# Mutations in a minibinder against a dinitrogenase iron-molybdenum cofactor biosynthesis protein

Bacterial target sequence: MKPKILIPLYGSQVAPRFDLSTEVIVVNLGETLPGKREKILVLPHASPDELCRLILTEKVDVVICGGIEEEYFQYLSWKRVQVIDSVIGSSKSAIQHYRNGKLLAGAILPANTID

Starting minibinder, 94 residues: NEEEEIEEIKEELEEVIKFIKILIKLLEKLLKRMEKAGDEEEKPIYEFIKILVKEAKEFLKEEVEPKEYKKKLKRAQIYLKLMIAILKAYLKNQ

A model of the two together, with the target as the first chain:
Amino acid sequence: MKPKILIPLYGSQVAPRFDLSTEVIVVNLGETLPGKREKILVLPHASPDELCRLILTEKVDVVICGGIEEEYFQYLSWKRVQVIDSVIGSSKSAIQHYRNGKLLAGAILPANTID
Amino acid sequence: NEEEEIEEIKEELEEVIKFIKILIKLLEKLLKRMEKAGDEEEKPIYEFIKILVKEAKEFLKEEVEPKEYKKKLKRAQIYLKLMIAILKAYLKNQ
């Protein structure tokens, strides 16, 4: 029962705007093979509609993102995708905090901390 | 009345943009202080702020048609929320 997570990226950071992101990391926490746990997917241009379609096609359970317009938040929630929004910091730190059960919307994350 | 609604949205957008411009200046001052401190644990936040300021400045330059004012306002509020969250954290904890 391990979720599949998607994070819109800007470089190594959680993208400040969900709707501008052209690059995402997908993390399958239920995957045991090291080379298949994470993948990077790229969109040809910024499109929140296409990003939402990608989220559904990849069967993502949780989106961890920065700022997101209410209409996309509500749409993903209606499709039973949890959205943890307004996260400020690196994608690595966000994944680590999520794995530890400590990631909340609005988090401001320092460098990867122990534990 | 559609015309009244558009004008109300335009006024709110202008106020939010004014506030974003002020917050950008405050964030730029914060960036300079973080550069001098050289705190490695703050580096991810520092990089995030740099990206946020860059994107917000580009956002402010965008010209949109009146029928897009509501969408631009929603996007402006995203920047405002993130900028306020950062400044509150650094005013309170510094």
């Amino acid at each position: 029962m391990k979720p599949k997570i998607l994070i819109p990226l800007y470089g190594s950071q959680v993208a400040p705007r969900f709707d501008l992101s052209t690059e995402v990391i997908v993390v399958n926490l239920g995957e045991t093979l090291p080379g298949k746990r994470e993948k990077i997917l790229v969109l040809p241009h910024a499109s929140p509609d296409e990003l939402c379609r990608l989220i559904l096609t990849e069967k993502v359970d949780v989106v961890i993102c920065g700022g997101i317009e209410e209409e996309y938040f509500q749409y993903l929630s209606w499709k039973r995708v949890q959205v943890i929004d307004s996260v400020i910091g690196s994608s690595k730190s966000a994944i680590q905090h999520y794995r530890n059960g400590k990631l909340l919307a609005g988090a401001i994350l320092p460098a990867n901390t122990i534990d | 009345n559609e015309e009244e609604e558009i004008e109300e949205i335009k006024e709110e957008l202008e106020e939010v943009i004014k506030f974003i411009k002020i917050l950008i200046k405050l964030l730029e001052k914060l960036l300079k202080r973080m550069e001098k401190a050289g705190d490695e644990e703050e580096k991810p936040i520092y990089e995030f702020i740099k990206i946020l300021v860059k994107e917000a400045k580009e956002f402010l330059k965008e010209e949109v048609e009146p029928k897009e004012y509501k969408k631009k306002l929603k996007r402006a509020q995203i920047y405002l929320k993130l900028m306020i969250a950062i400044l509150k954290a650094y005013l309170k904890n510094q």

The site consisted mostly of target loops, including Tyr10–Arg17, Gly67–Glu69, Asp85–Ser90 and Gly106–Ala111. Binder helix 2 contacted it from Glu41 to Glu55, and helix 3 from Arg75 to Ile86. All structures and effects on binding were computational predictions, not measurements.

Each candidate carried one or more binder mutations and was compared with the template, the best design up to that point.

## The flanks near target Tyr10 and Ala111

Binding under Lys54→Leu, Phe59→Leu and Lys74→Pro was predicted to be severely impaired. The leucines lost their predecessors' faint contacts with target Tyr10 and Arg17, while Pro74 made a new one with target Glu69. Helix 2 also lost packing against target Gln13, Pro16 and Ile88. Proline may have distorted helix 3, but its effect was not isolated.

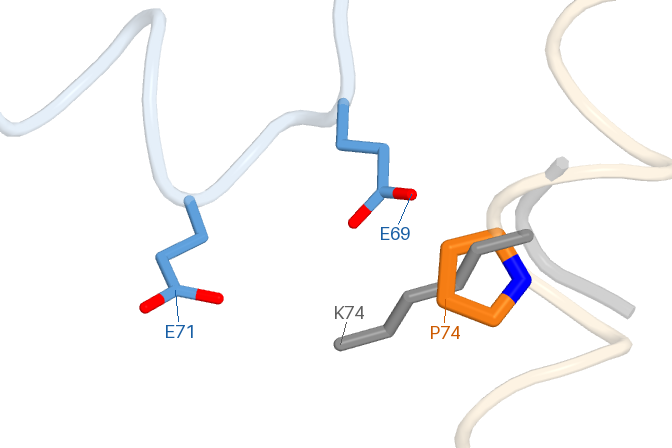
Lys74→Pro near target Glu69 and Glu71, with the old side chain in gray, the new one in orange and target residues in blue. Here and below, any dashes link polar atoms that lie close in one sampled model; the text goes by what most predictions agree on, which may be fewer bonds.

Lys54→Met raised predicted affinity. Lysine had only grazed target Tyr10, whereas methionine packed against it, probably because a flexible, uncharged side chain suits an aromatic surface. This candidate became the template.

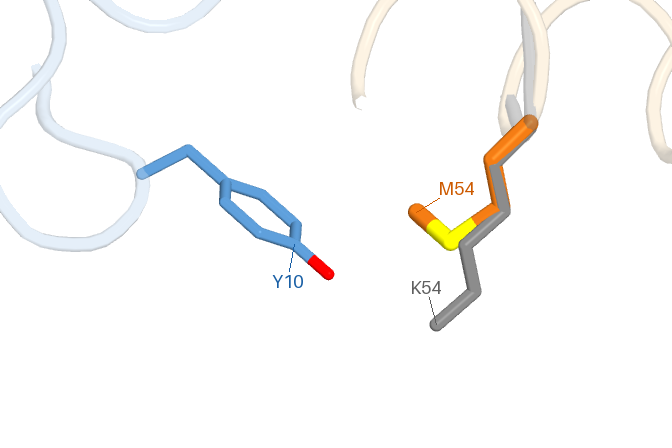
Lys54→Met beside target Tyr10.

Introducing Glu40→Arg produced no appreciable shift in predicted binding. Glutamate had brushed target Ala111, and arginine made no lasting contact, suggesting that charge mattered little at this peripheral position. Binder Ile45 lost its packing on target Ile88, Ile108 and Leu109 without evident cost. The mutation was not kept.

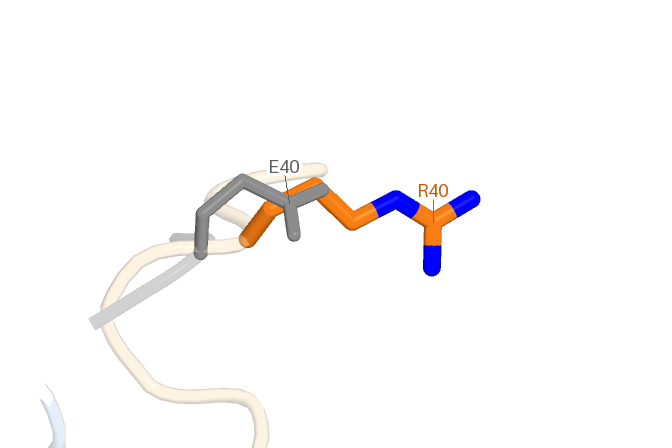
Glu40→Arg, with no target residue close enough to be drawn.

Glu41→Gln left the modelled interaction essentially unchanged, and the template stood. Both residues formed a backbone-to-backbone hydrogen bond with target Ala111, which apparently did not require a charged side chain.

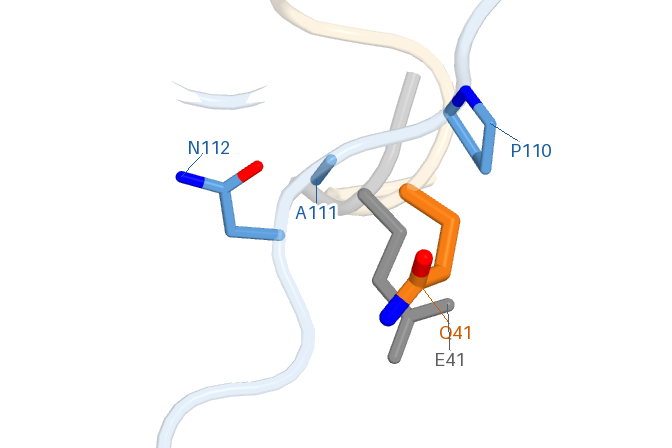
Glu41→Gln near target Pro110, Ala111 and Asn112.

Bearing Ile51→Lys, the binder was expected to bind less strongly. Isoleucine had packed against target Tyr10, Gln13 and Pro16, and lysine no longer reached Gln13. Binder Met54 and Leu82 also lost contact with target Tyr10 and Pro16, respectively. A charged group probably suited this largely nonpolar patch poorly, and Ile51 was retained.

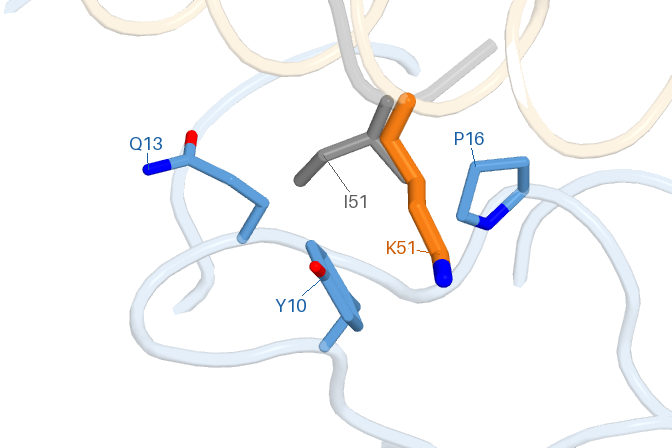
Ile51→Lys among target Tyr10, Gln13 and Pro16.

## Helix 3 along target Ser86, Ile88 and Glu69

The Leu82→His change seemed to hurt predicted binding badly and was discarded. Leucine had rested against target Pro16, Ser86 and Ile88, but with histidine the binder could not be placed reliably on the target. A rigid, polar ring presumably fitted this enclosed position less well than an aliphatic side chain.

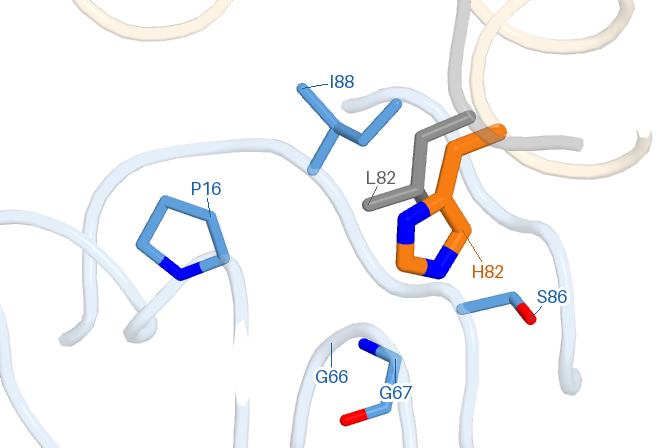
Leu82→His near target Pro16, Gly67, Ser86 and Ile88.

Predicted binding under Ala85→Lys was preserved. Alanine had scarcely reached target Ile88 and Ile108, while lysine packed against both and against target Gly106. Binder Ile45 lost contact with target Ile88. Added reach brought no net benefit, and the template was unchanged.

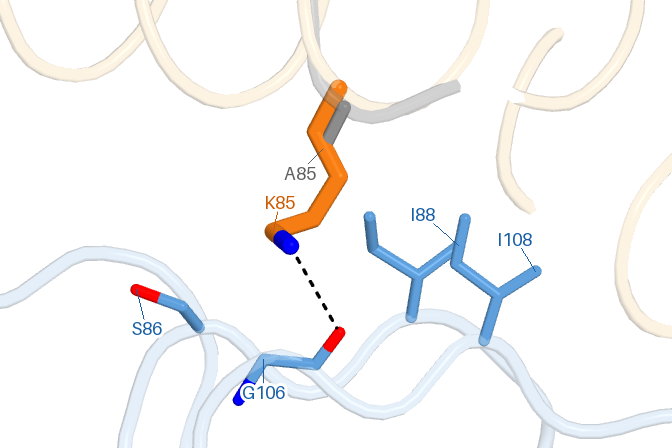
Ala85→Lys near target Ile88, Gly106 and Ile108.

Ala85→Gln increased computed affinity. Glutamine packed against target Ile88 and Gly106 and hydrogen-bonded to the backbone of target Ser86 and Gly106. Lysine had formed no such bonds, suggesting that the amide's pairing with exposed loop backbone mattered more than size.

Elsewhere, binder Pro44 gained a backbone hydrogen bond to target Gln13 and Phe48 reached target Val14, although binder Lys81 lost its hydrogen bond to target Ser86. Gln85 joined Met54 in the template.

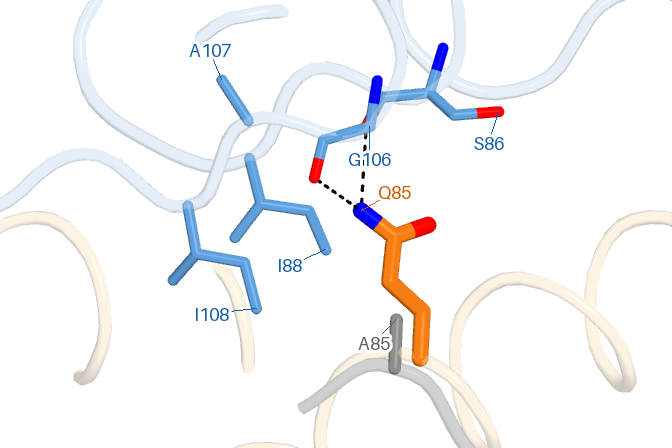
Ala85→Gln near target Ser86, Ile88 and Gly106.

Introducing Glu65→Pro, Arg75→Ile and Ala89→Trp improved predicted binding. Arg75 had formed salt bridges with target Asp19 and Glu69 but lay close to the like-charged target Arg17. Isoleucine gave up the bridges, removed that likely repulsion and packed against target Arg17 and Glu69. Trp89 packed on target Ile108, which alanine had only skimmed, and binder Lys74 gained a salt bridge with target Glu71. Loop position 65 had no stable target contact before or after. No single mutation could be credited, and all three were carried forward.

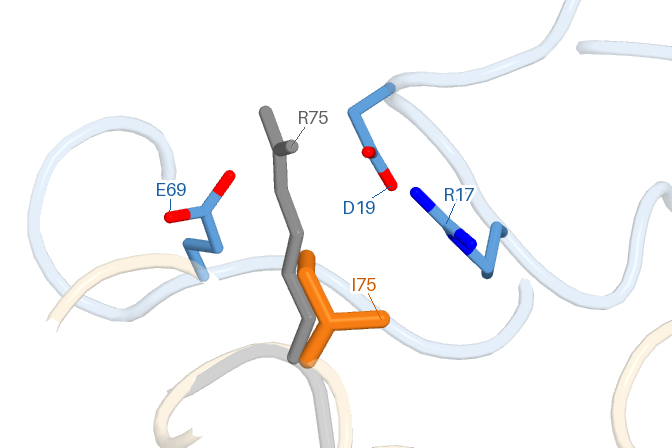
Arg75→Ile near target Arg17, Asp19 and Glu69.

## The central face of helix 2

Together, Ile45→Tyr, Glu55→Phe and Trp89→Ile greatly weakened the modelled interaction and were rejected. Tyr45 kept target Ile108 but exchanged target Leu109 for Ile88. Position 55 moved from target Pro16 to Tyr10 and Leu20, while Ile89 still packed on target Ile108. Binder Pro44 lost its hold on target Gln13, Gly89 and Ser90, so the new aromatic rings may have displaced helix 2.

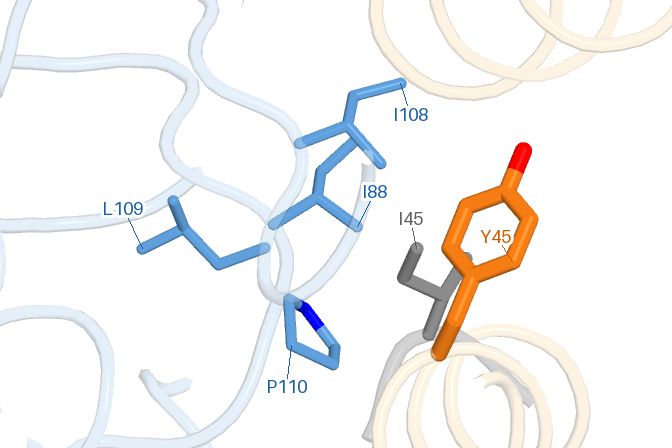
Ile45→Tyr near target Ile88, Ile108 and Leu109.

With Phe48→Thr, the binder was predicted to bind with about the same strength. Phenylalanine had covered target Val14, Pro16 and Ile88. Threonine kept only Ile88 of these but hydrogen-bonded to target Gln13, and binder Leu52 reached target Pro16. These gains may have offset the lost ring. The template kept Phe48.

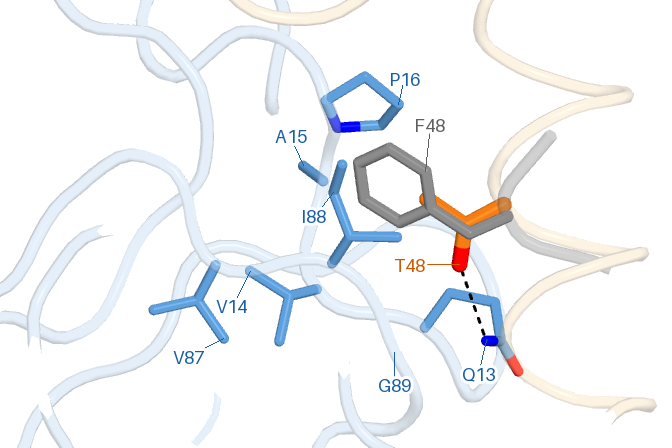
Phe48→Thr near target Gln13, Val14, Pro16 and Ile88.

The Phe48→Trp change seemed to do little to predicted binding and was not adopted. Tryptophan packed against target Gln13, Pro16, Ile88 and Gly89 and hydrogen-bonded to the backbone of target Val14. Binder Pro44, however, lost its contacts with target Gln13, Gly89 and Ser90. Position 48 thus appeared to accept both smaller and larger residues through compensating contacts.

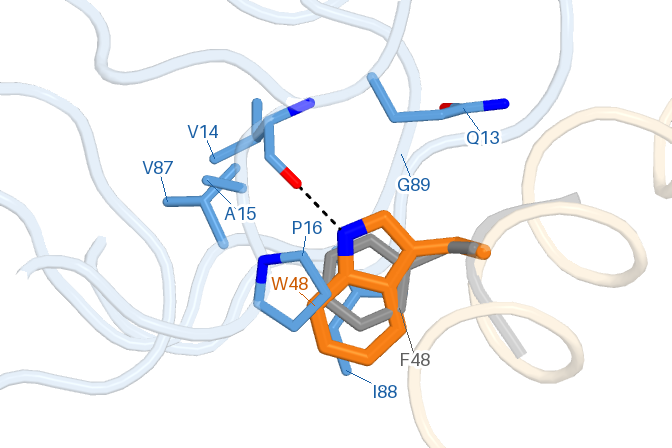
Phe48→Trp near target Gln13, Val14, Pro16, Ile88 and Gly89.

## The Pro44 end of helix 2 and the neighboring helix

Binding under Glu41→Lys, Pro44→Lys and Leu82→Lys was computed to be sharply impaired, and the set was dropped. No dependable bound arrangement emerged. In the template, Glu41 had bonded to the backbone of target Ala111, Pro44 had packed on target Gly89, Ser90, Pro110 and Ala111, and Leu82 on target Ser86 and Ile88. Long, charged side chains were probably hard to accommodate at the two packing positions.

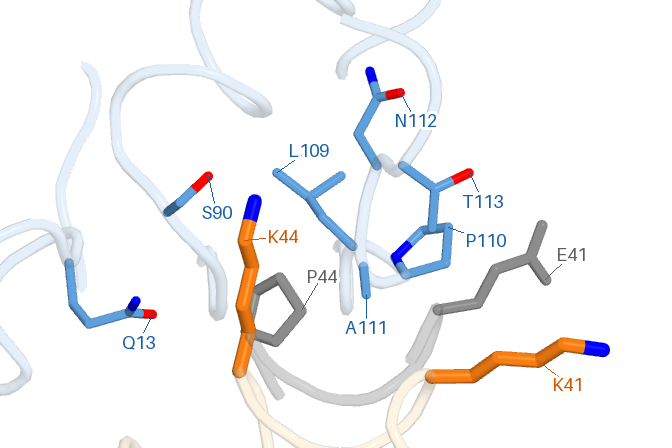
Pro44→Lys and Glu41→Lys near target Gln13, Ser90, Pro110 and Ala111.

Glu41→Phe, Pro44→Val and Lys71→Ile lowered predicted affinity substantially. Phe41 lacked the backbone hydrogen bond to target Ala111, and Val44 kept most of proline's contacts but not target Pro110. Ile71 gave up lysine's packing and salt bridge with target Glu69. With losses on both helices, this candidate did not single out a cause, and the template stood.

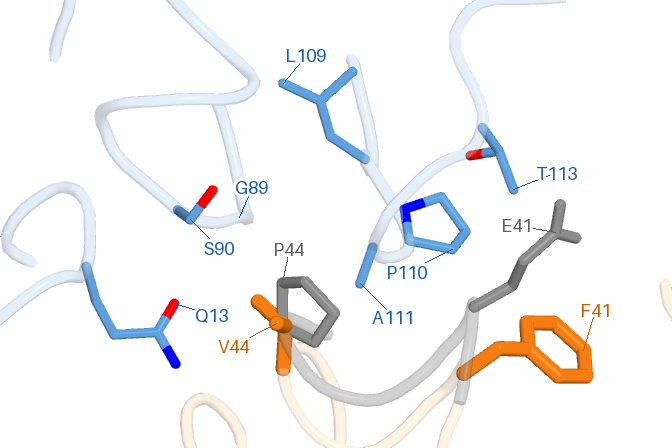
Pro44→Val and Glu41→Phe near target Gln13, Gly89, Ser90, Pro110 and Ala111.

Introducing Pro44→Ala, Glu55→Leu and Leu82→Gln led to a decline in expected binding. Alanine made only glancing contact with target Gln13 and Ser90, while Leu55 packed on target Pro16 as glutamate had. Gln82 hydrogen-bonded to the backbone of target Pro16 but no longer packed on target Ser86 and Ile88. Reduced packing at binder positions 44 and 82 was a plausible cause. None of the mutations was kept.

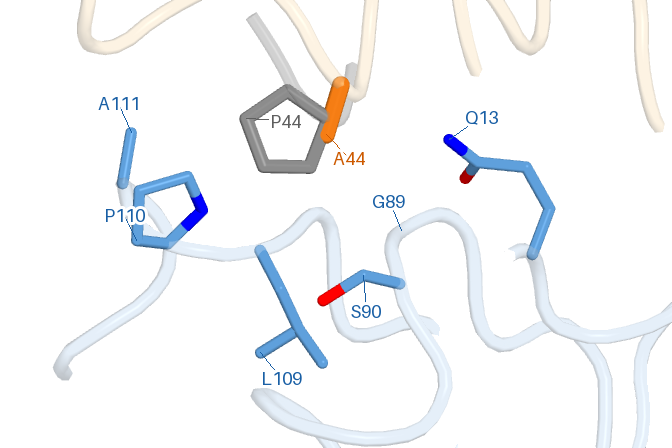
Pro44→Ala near target Gln13, Gly89, Ser90 and Pro110.

Ile45→Asp, Phe59→Ile and Lys74→Ala markedly weakened the predicted interaction and were discarded. Asp45 left target Ile108 and Leu109, a hydrophobic surface ill suited to a carboxylate, and instead contacted target Ala111 and hydrogen-bonded to target Gln13. Ala74 lost the salt bridge with target Glu71, while position 59 remained marginal to target Arg17. Binder Glu41 also lost its backbone hydrogen bond. The individual contributions were not resolved.

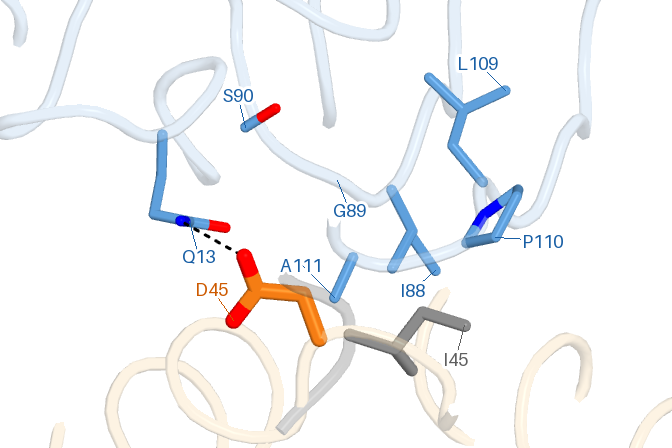
Ile45→Asp near target Gln13, Ile88, Leu109 and Ala111.

Bearing Ile45→Val, Phe48→Val and Leu82→Tyr, the binder was predicted to bind far less strongly. Val45 lost target Leu109, and Val48 exchanged target Val14 and Pro16 for Gln13 and Gly89. Tyr82 lost target Ser86 but packed on target Pro16, Gly66 and Ile88 and hydrogen-bonded to the Pro16 backbone. Enlarging helix 3 here while trimming helix 2 may have upset their joint fit. The template was retained.

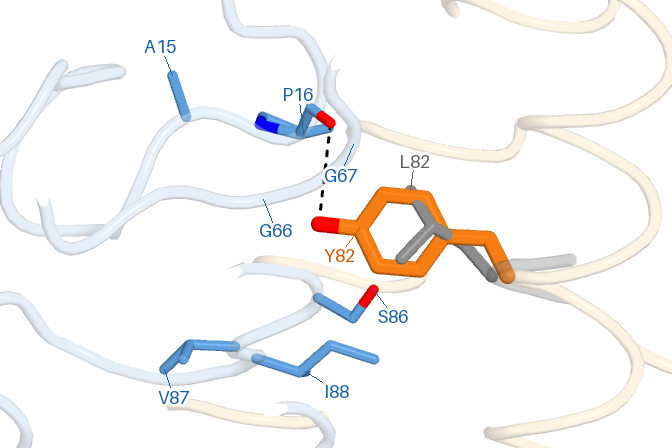
Leu82→Tyr near target Pro16, Gly66, Ser86 and Ile88.

The combination of Glu40→Leu, Met54→Leu and Lys71→Gln seemed to hurt predicted binding and was not carried forward. Position 40 still only brushed target Ala111. Leu54 made much lighter contact with target Tyr10 than methionine had, and Gln71 replaced the salt bridge to target Glu69 with a hydrogen bond. Either of these two changes could have contributed.

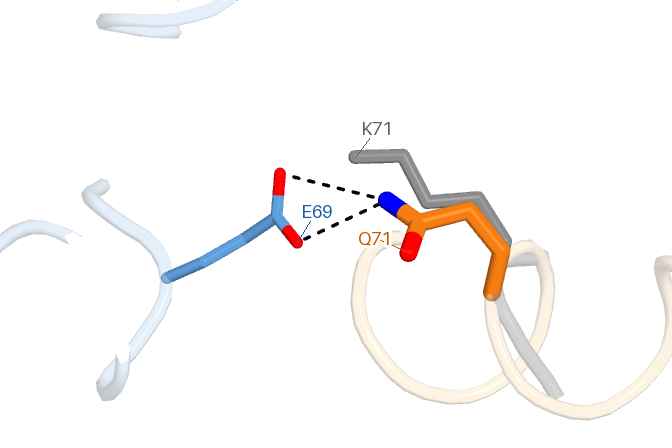
Lys71→Gln beside target Glu69.

Predicted binding under Pro44→Val alone was strongly impaired, and proline was kept. Valine retained the backbone hydrogen bond to target Gln13 and packing on target Gly89 and Ser90, but lost target Pro110 and Ala111. Binder Glu41 lost its bond to target Ala111, and binder Lys74 its salt bridge with target Glu71. Proline's compact ring and constrained backbone probably seated this end of helix 2 against the target loops. This mutation might also have accounted for much of the decline in the earlier Val44 candidate.

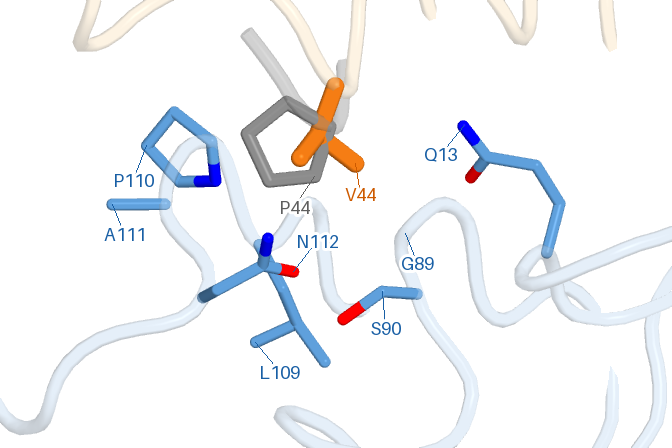
Pro44→Val near target Gln13, Gly89, Ser90, Pro110 and Ala111.

## The assembled interface

The best design carried Lys54→Met, Glu65→Pro, Arg75→Ile, Ala85→Gln and Ala89→Trp. Its predicted binding was far better than that of the starting design, and its interface was modelled with confidence.

Final sequence: NEEEEIEEIKEELEEVIKFIKILIKLLEKLLKRMEKAGDEEEKPIYEFIKILVMEAKEFLKEEVPPKEYKKKLKIAQIYLKLMIQILKWYLKNQ

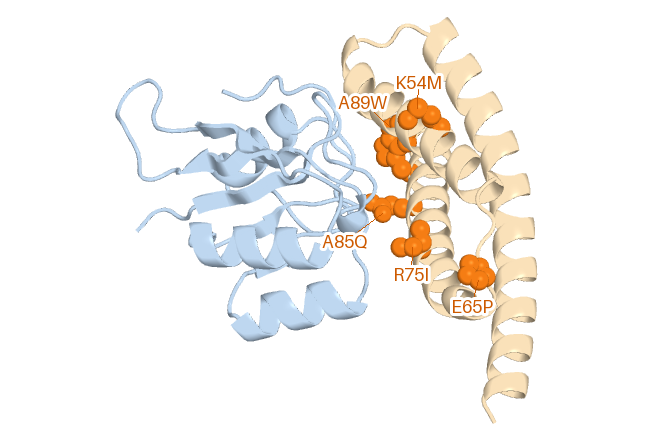
The final complex, with the target in pale blue, the binder in pale orange and side chains that differ from the start as orange spheres.

The predictions favored a closely fitted, mostly nonpolar binder surface. Single mutations supported proline at binder position 44 against target Pro110 and Ala111, isoleucine at 51 and methionine at 54 around target Tyr10, and leucine at 82 against target Ser86 and Ile88. At position 85 they favored glutamine, whose amide could bond to the target's loop backbone.

Evidence from combined mutations was less direct. It favored binder Ile45 and Trp89 against target Ile108, an uncharged Ile75 beside target Arg17, and binder Lys71 and Lys74 opposite target Glu69 and Glu71, respectively. Binder positions 40, 41 and 48 tolerated the single substitutions tried, without gain.

The predictions argued against lysine at binder position 51, histidine at 82 and valine at 44. More broadly, every candidate that replaced Pro44, Ile45 or Leu82 fared worse, although most carried other mutations too. Additional packing or hydrogen bonds were not favored in themselves when they came at the expense of the existing fit.